Biochemist: The target is a membrane protein from Mycolicibacterium wolinskyi, possibly just one domain: MPAVLAVGTPTAAAKNGDTHVTGQGIEQTIDCNNSTLFVNGTGNQVNALGTCWAVTVQGSSNVVIADNVVNDITVYGWDQTVFFKNGAPVLVDRGRELGMTNRLDRVPA

The starting nanobody is: QVQLQESGGGLVQAGGSLRLSCAASGSISNVISMTWYRQAPGKQREWVATMLKNGDTYYASSVEGRFTLSRDNAKNTVYLQMNSLKPEDTAVYYCNLLLIGGSYWGQGTQVTVSS

This is the structural model for those sequences.
């Protein structure tokens, strides 16, 4: 009896580790290289080139401009801004439940 | 401590233009961002446009191509030029300046676009 070989499950796209920007008033351009970008602190401004697997922002007054985000954008705190040019990430604004002002929006490329 | 004063709102016919001003009591050359929001009666506040410290601008899709941000650092003022206005643009427009320590809001200026 010939056996039918099981076709393997398609491999899901994998993230490439984590990228961290932690501090106060840091202005930085980075290549996300399919990593998860973490921005923590106050008043940081990050231009994230390439593809971010995900973006997580914690603190206040941080601004992230991302070329492409795959999985999610998650924001904690207030007065945070994440603009993304491409991708269809799930947008999670944990500050909204507490009446905090955050801005998570797609912008033209 | 920064205080903001918006001006330039008013009544205009559809297809017309207005320029909103947001004058700050201090220097705006080092703010993180300068943002306009709008709120129509009975609706949630809506993001309109943002200028970053480096001068880069971003617009909501509903206004892109019609609205233009600019600033005059010598006058500590941010402008929103609104062209090809539609009745859907009717709202109170609010200016927001973001600094490391938090954000500051103006009192709002009414824009009414008649058909």
């Amino acid at each position: 009896m010939p056996a039918v070989l099981a076709v393997g499950t398609p491999t899901a796209a994998a993230k490439n580790g984590d990228t961290h920007v932690t501090g106060q008033g840091i202005e930085q351009t980075i290549d996300c290289n399919n990593s998860t970008l973490f921005v923590n602190g106050t008043g940081n401004q990050v231009n994230a080139l390439g593809t971010c697997w995900a973006v997580t922002v914690q603190g206040s007054s941080n601004v992230v401009i991302a070329d492409n985000v795959v999985n999610d954008i998650t924001v904690y705190g207030w007065d945070q801004t994440v603009f993304f040019k491409n991708g269809a990430p799930v947008l999670v604004d944990r500050g909204r439940e507490l009446g905090m002002t955050n801005r998570l929006d797609r912008v033209p490329a | 401590q920064v205080q903001l004063q918006e001006s330039g709102g008013g009544l205009v016919q559809a297809g017309g233009s207005l320029r909103l001003s947001c004058a700050a009591s201090g220097s705006i050359s080092n703010v993180i961002s300068m943002t306009w929001y709008r709120q129509a009666p009975g609706k949630q506040r809506e993001w309109v446009a943002t200028m970053l410290k480096n001068g880069d601008t971003y617009y909501a899709s509903s206004v892109e191509g019609r609205f233009t941000l600019s600033r005059d650092n010598a006058k500590n003022t941010v402008y929103l030029q609104m062209n090809s206005l539609k009745p859907e643009d009717t709202a109170v427009y609010y200016c927001n300046l973001l600094l490391i320590g938090g954000s500051y809001w103006g009192q709002g200026t009414q824009v009414t676009v008649s058909s």

How does it sit?

Structural biologist: Structures and outcomes here are all computed, with interfaces assessed in prediction rather than measured. Numbering runs sequentially along each chain, not by an antibody scheme.

The binder's framework W47 and CDR2 residues T50, L52 and Y58 cover a strand surface that includes target I65, F83 and V107. CDR1's I32 rests against target G43 and Q45, while CDR3 reaches target T42, S61 and D79. Binder K53 forms a salt bridge with target E27.

Biochemist: In the first round, do Y58->N and L98->G raise, lower or preserve binding?

Structural biologist: They lower predicted binding sharply, leaving no reliable pose. Y58 covers target I65, F83 and V107, and L98 meets target S61 and D79. Small, polar asparagine probably covers that hydrophobic patch poorly, though either mutation could be responsible.

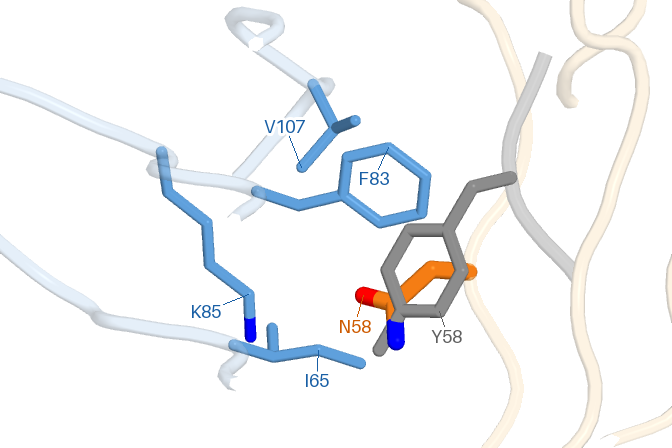
Y58->N near target I65, F83 and V107, with the old side chain gray, the new one orange and target residues blue. In every panel, a dashed line is a polar contact in that particular model; the text goes by what most predictions agree on, which may be fewer bonds.

Biochemist: I'm worried L52->R and G102->L might wreck binding. Should I be?

Structural biologist: Yes, it is predicted to worsen greatly. The complex becomes uncertain. Arginine would put a charge where L52 touches hydrophobic target I65, and leucine adds bulk where G102 skims target S61 and D79.

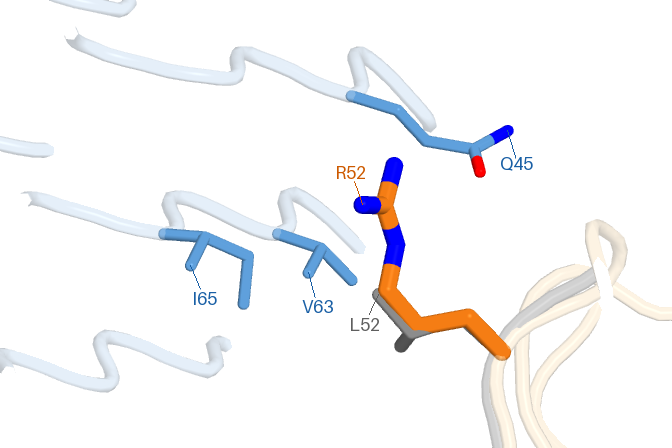
L52->R near target Q45, V63 and I65.

Biochemist: What would you expect from L52->I and Y59->F?

Structural biologist: Probably weaker binding. I52 only grazes target Q45, V63 and I65, and binder I32 loses target Q45. Either ring at 59 just brushes target P108, so isoleucine's different branching is the likelier cause.

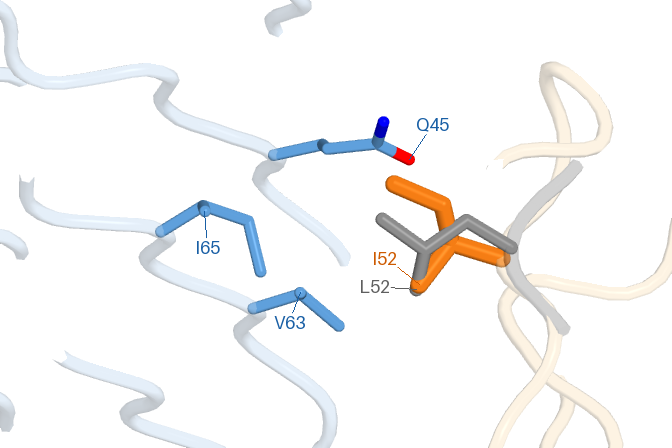
L52->I near target Q45, V63 and I65.

Biochemist: Do T35->N and L98->G strengthen binding?

Structural biologist: Yes, predicted binding improves, and this becomes the working design. T35 has no consistent partner, whereas N35 reaches target R103. G98 keeps only slight contact with target D79. Binder Q44 gains a hydrogen bond to target R96, while binder S103 loses its bond to target D79. Since G98 is tolerated here, Y58->N looks more suspect in the first round.

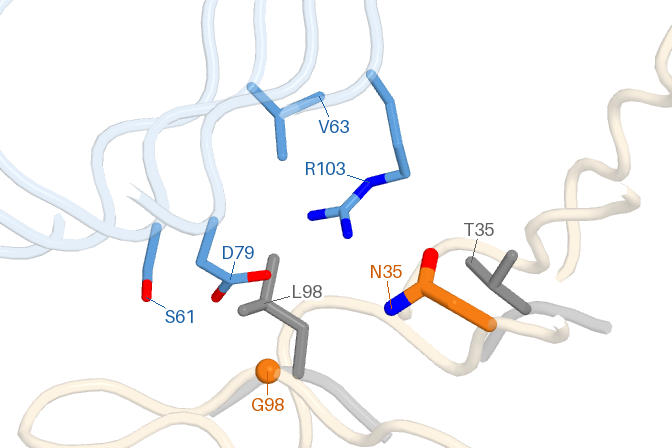
T35->N and L98->G near target S61, D79 and R103.

Biochemist: On that design, which way do S33->D and I100->S move binding?

Structural biologist: Far down, in the prediction. No dependable arrangement emerges. S33 lies near target D79 and R103, where aspartate may be repelled by the former, and serine would shrink I100's contact with target T42.

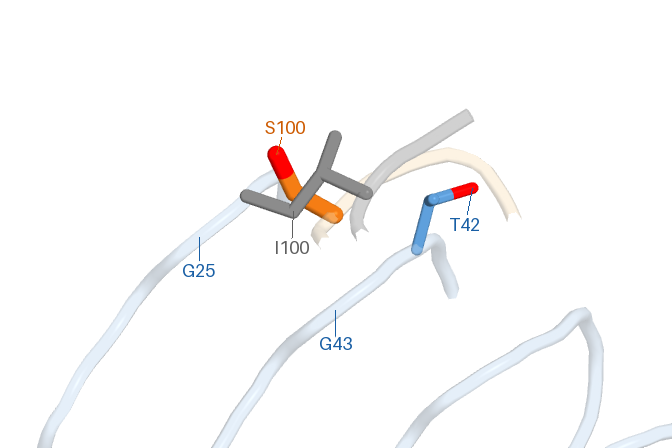
I100->S near target G25, T42 and G43.

Biochemist: Should I worry about K53->D and L99->I?

Structural biologist: Yes, expect much weaker binding, with no settled pose. K53 now only skirts target E27, but aspartate would bring like charges together. L99 hydrogen-bonds to target S61 through its backbone, which a beta-branched residue might distort.

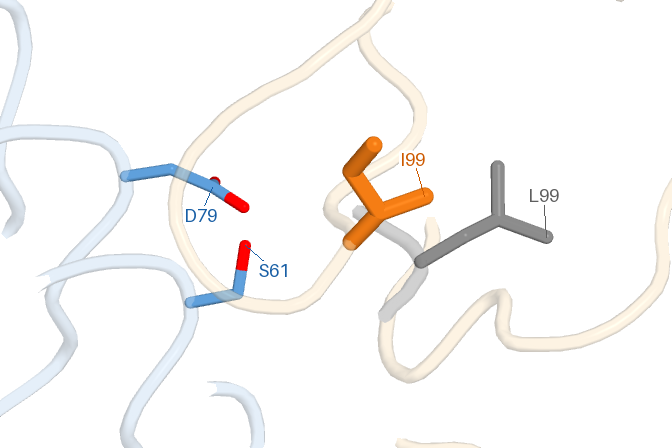
L99->I near target S61 and D79.

Biochemist: What should S33->F and L52->I do?

Structural biologist: Probably weaken binding greatly. The placement becomes unreliable. Phenylalanine may crowd target D79 and R103, while isoleucine may spoil L52's fit against target V63 and I65.

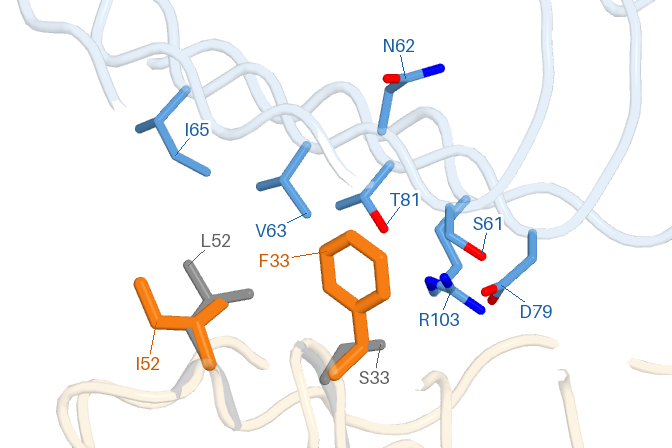
S33->F and L52->I near target V63, I65, D79 and R103.

Biochemist: Is binding stronger with L52->K and Y58->E?

Structural biologist: No, it is predicted to be far weaker, without a credible pose. Both put charges against the hydrophobic surface of target V63, I65, F83 and V107, which is probably costly to strip of water without nonpolar cover.

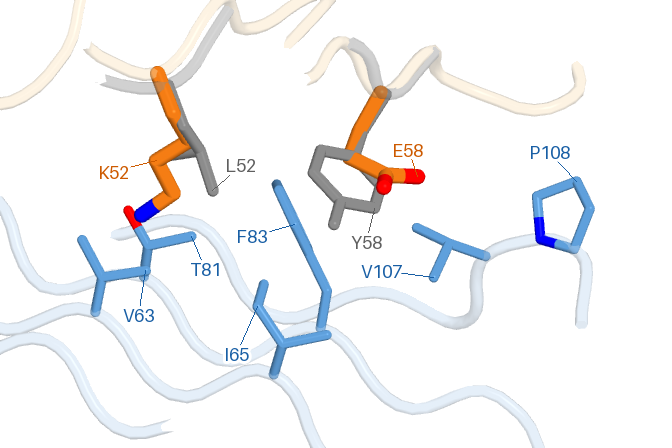
L52->K and Y58->E near target V63, I65, F83 and V107.

Biochemist: Do I32->L and G98->Y raise or lower binding?

Structural biologist: They lower it greatly in the model, and the binder finds no clear position. Leucine reshapes I32's contact with target G43 and Q45, while tyrosine may be too large beside target D79.

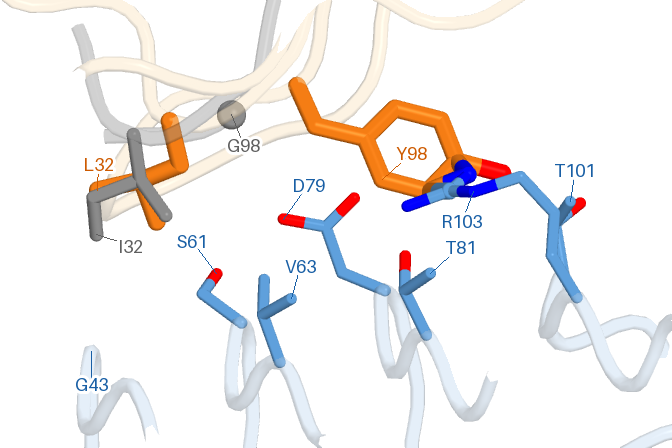
I32->L and G98->Y near target G43, S61 and D79.

Biochemist: Could I32->T and N35->W damage binding?

Structural biologist: Yes, severely, by prediction. The docking is uncertain. Threonine offers target G43 and Q45 less nonpolar surface, and tryptophan may not fit where N35 meets target R103.

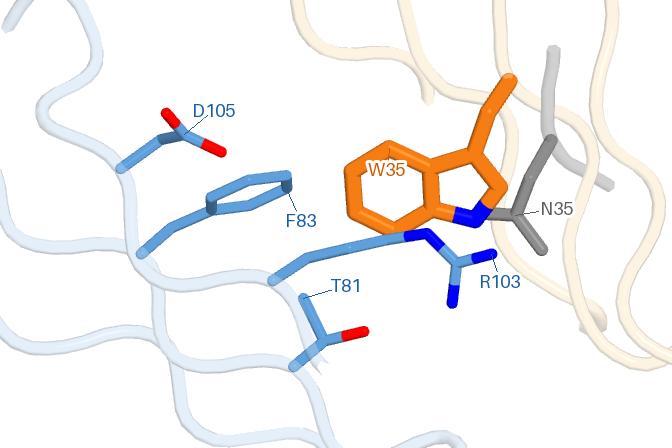
N35->W near target T81, F83 and R103.

Biochemist: What do you expect of L52->D and Y58->Q?

Structural biologist: Probably much weaker binding, with no trustworthy pose. Polar groups replace the leucine and ring covering target V63, I65, F83 and V107, likely a poor chemical match.

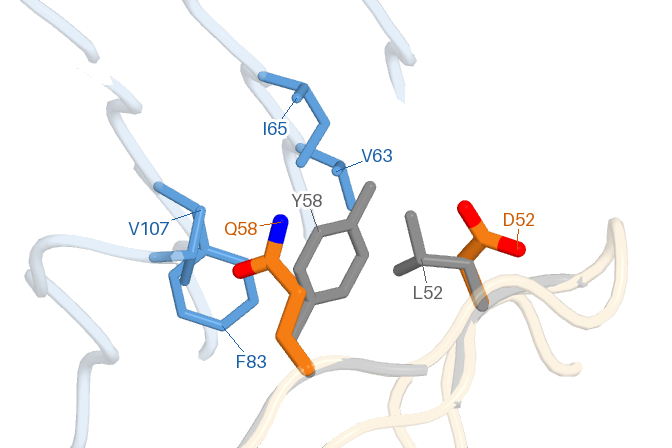
L52->D and Y58->Q near target V63, I65, F83 and V107.

Biochemist: Do Y58->R and G102->N tighten binding?

Structural biologist: No, modelled binding falls steeply and the pose is unresolved. Arginine is long but may not replace a ring against target F83. Asparagine could also restrict the loop where G102 passes target S61.

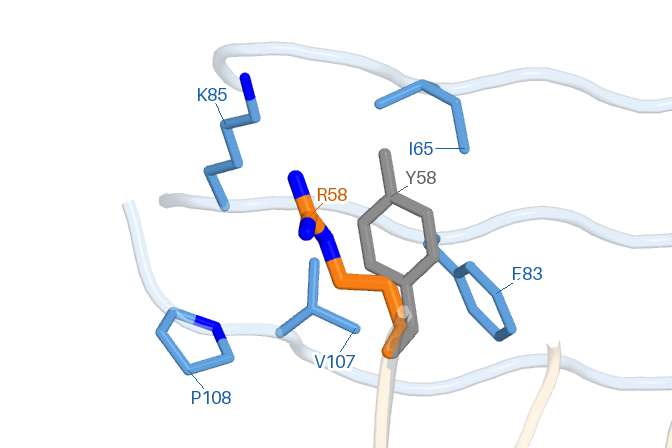
Y58->R near target I65, F83, K85 and V107.

Biochemist: Is binding raised, lowered or preserved by S33->Q and Y58->T?

Structural biologist: Lowered a great deal, the prediction says, with no convincing complex. Glutamine may be too long beside target D79 and R103, and threonine too short to span target I65, F83 and V107.

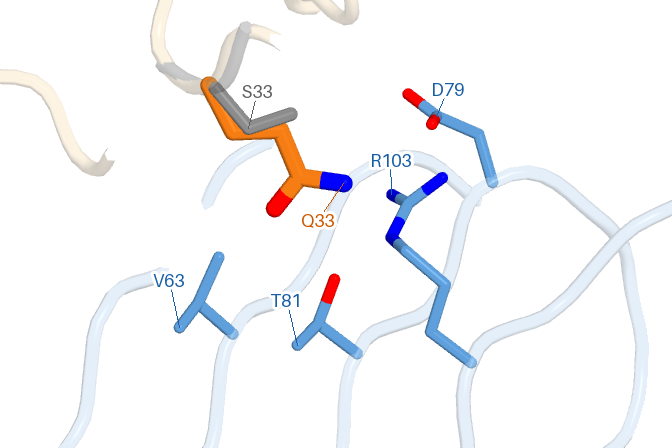
S33->Q near target D79, T81 and R103.

Biochemist: Are G101->R and S103->Q cause for concern?

Structural biologist: No, they should enhance binding greatly, and both enter the working design. Binder S103 lies against target D79, whereas the longer Q103 also reaches target W78 and T101 and hydrogen-bonds to the T101 backbone. G101 grazes target T42, and R101 only grazes target W78, so glutamine looks more important, though neither is tested alone.

Elsewhere, binder S33 gains hydrogen bonds to target D79 and R103, and binder I32 meets target S61. Binder Q44 loses its bond to target R96, and binder L52 leaves target I65.

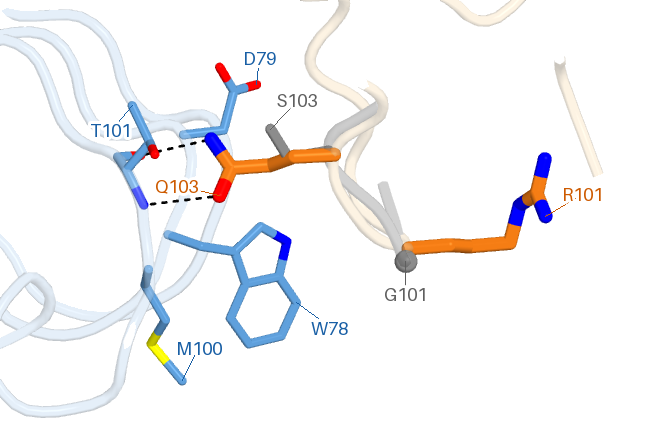
G101->R and S103->Q near target W78, D79, M100 and T101.

Biochemist: From there, what would S33->D and Y58->M do?

Structural biologist: Probably weaken binding drastically. No stable placement is predicted. Aspartate cannot donate a hydrogen bond to target D79 as serine's hydroxyl can, and methionine, although hydrophobic, lacks Y58's flat face against target F83.

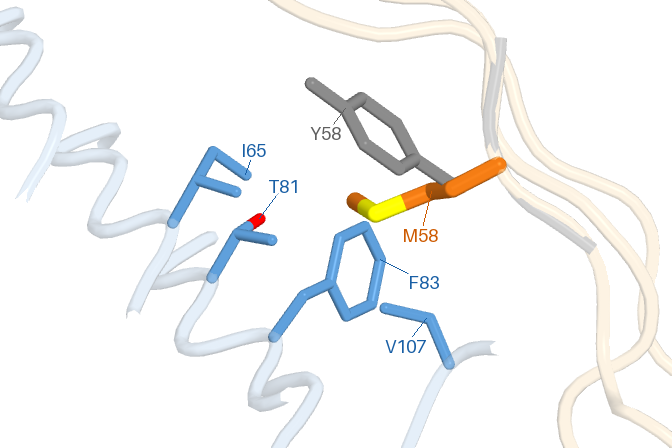
Y58->M near target I65, F83 and V107.

Biochemist: Do I32->F and Y59->F strengthen binding?

Structural biologist: Yes, binding is predicted to strengthen, and both join the working design. I32 contacts target S61, while the broader F32 also covers target G43, whose lack of a side chain may leave room for a ring. F59 remains marginal near target V107 and P108, so F32 is the likelier contributor. The gain comes despite binder L99 and I100 losing backbone hydrogen bonds around target S61.

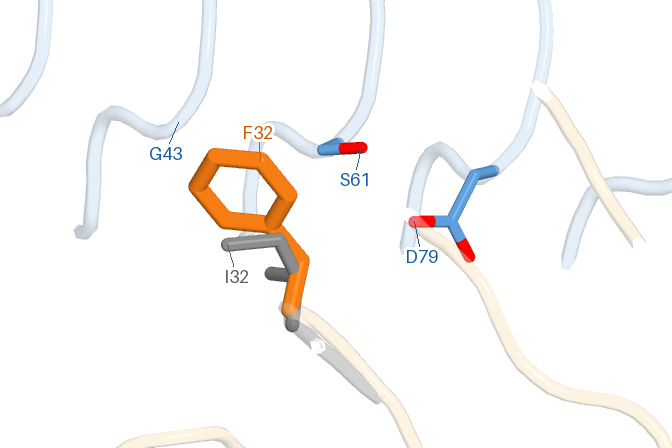
I32->F near target G43, S61 and D79.

Biochemist: Which way does binding go with Y58->R and N96->T?

Structural biologist: Steeply down, as modelled, with the pose in doubt. Binder N96 hardly contacts target R103, so losing the ring over target I65, F83 and V107 is the more obvious explanation.

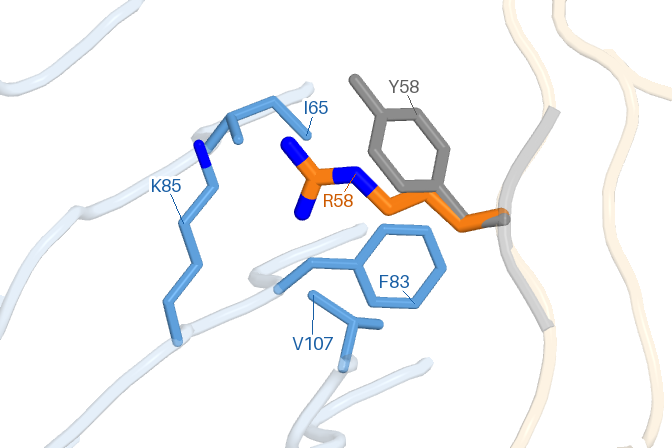
Y58->R near target I65, F83, K85 and V107.

Biochemist: Should Y58->R with G98->T worry me?

Structural biologist: Yes, predicted binding is far worse, and no firm pose appears. Threonine may crowd target D79, but arginine at 58 has now fared badly with three different partners, which points toward the lost tyrosine.

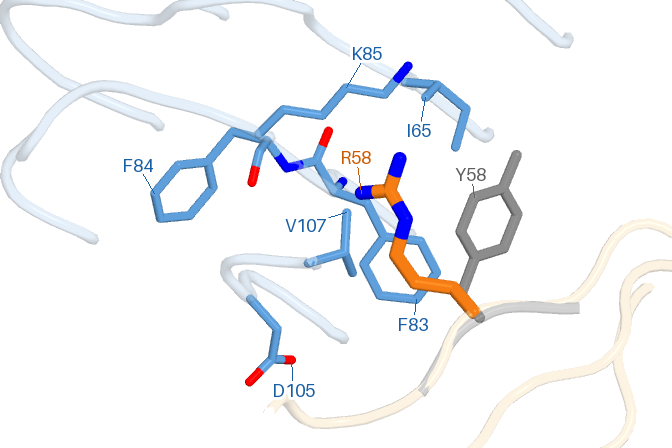
Y58->R near target I65, F83, D105 and V107.

Biochemist: What would you expect N35->G and T50->H to do?

Structural biologist: Probably weaken binding greatly, leaving the complex ill-defined. Glycine removes the amide that now hydrogen-bonds to target R103, and histidine may be too bulky where T50 meets target F83.

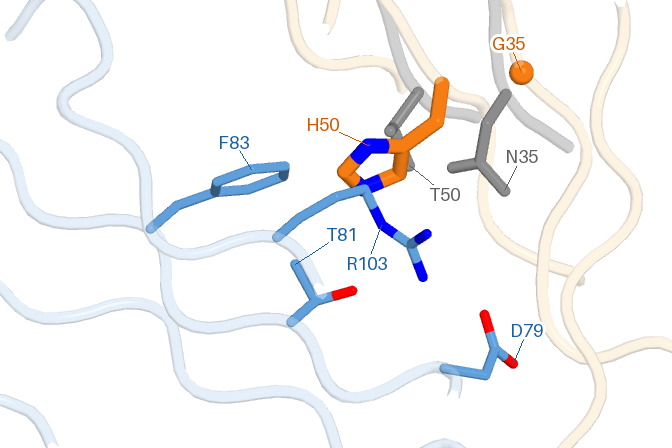
N35->G and T50->H near target D79, F83 and R103.

Biochemist: Which design is best overall?

Structural biologist: The one carrying I32->F, T35->N, Y59->F, L98->G, G101->R and S103->Q. It has a confidently modelled interface and far better predicted binding than the start: QVQLQESGGGLVQAGGSLRLSCAASGSISNVFSMNWYRQAPGKQREWVATMLKNGDTYFASSVEGRFTLSRDNAKNTVYLQMNSLKPEDTAVYYCNLGLIRGQYWGQGTQVTVSS

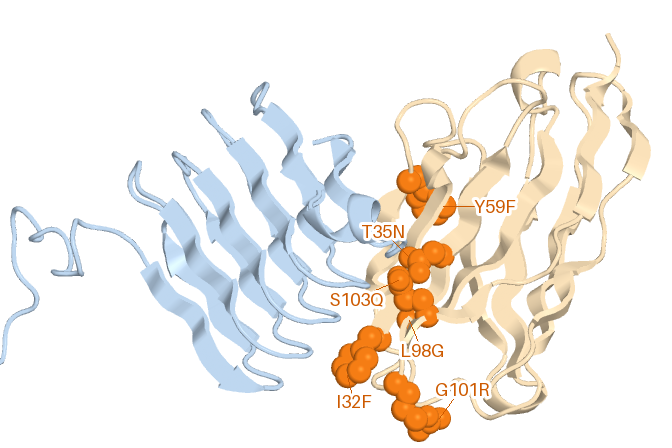
The whole final complex, with the target pale blue, the binder pale orange and side chains that differ from the start as orange spheres.

Biochemist: So what does this target want?

Structural biologist: The predictions favor nonpolar cover over target V63, I65, F83 and V107, supplied by binder W47, L52 and Y58, with compact T50 alongside. Around target D79 and R103 they favor neutral hydrogen-bonding groups: binder S33, N35 and framework Y37. At the edges, they favor a ring at binder 32 over target G43 and S61, and glutamine at binder 103 reaching target W78 and T101, with framework W105 also against T101.

They disfavor replacing binder Y58 or L52, especially with charged or polar residues, putting acid or bulk at 33, and crowding 35 or 50. Glycine at 98 is tolerated. Because every mutation comes paired with another, these preferences for individual positions remain inferences.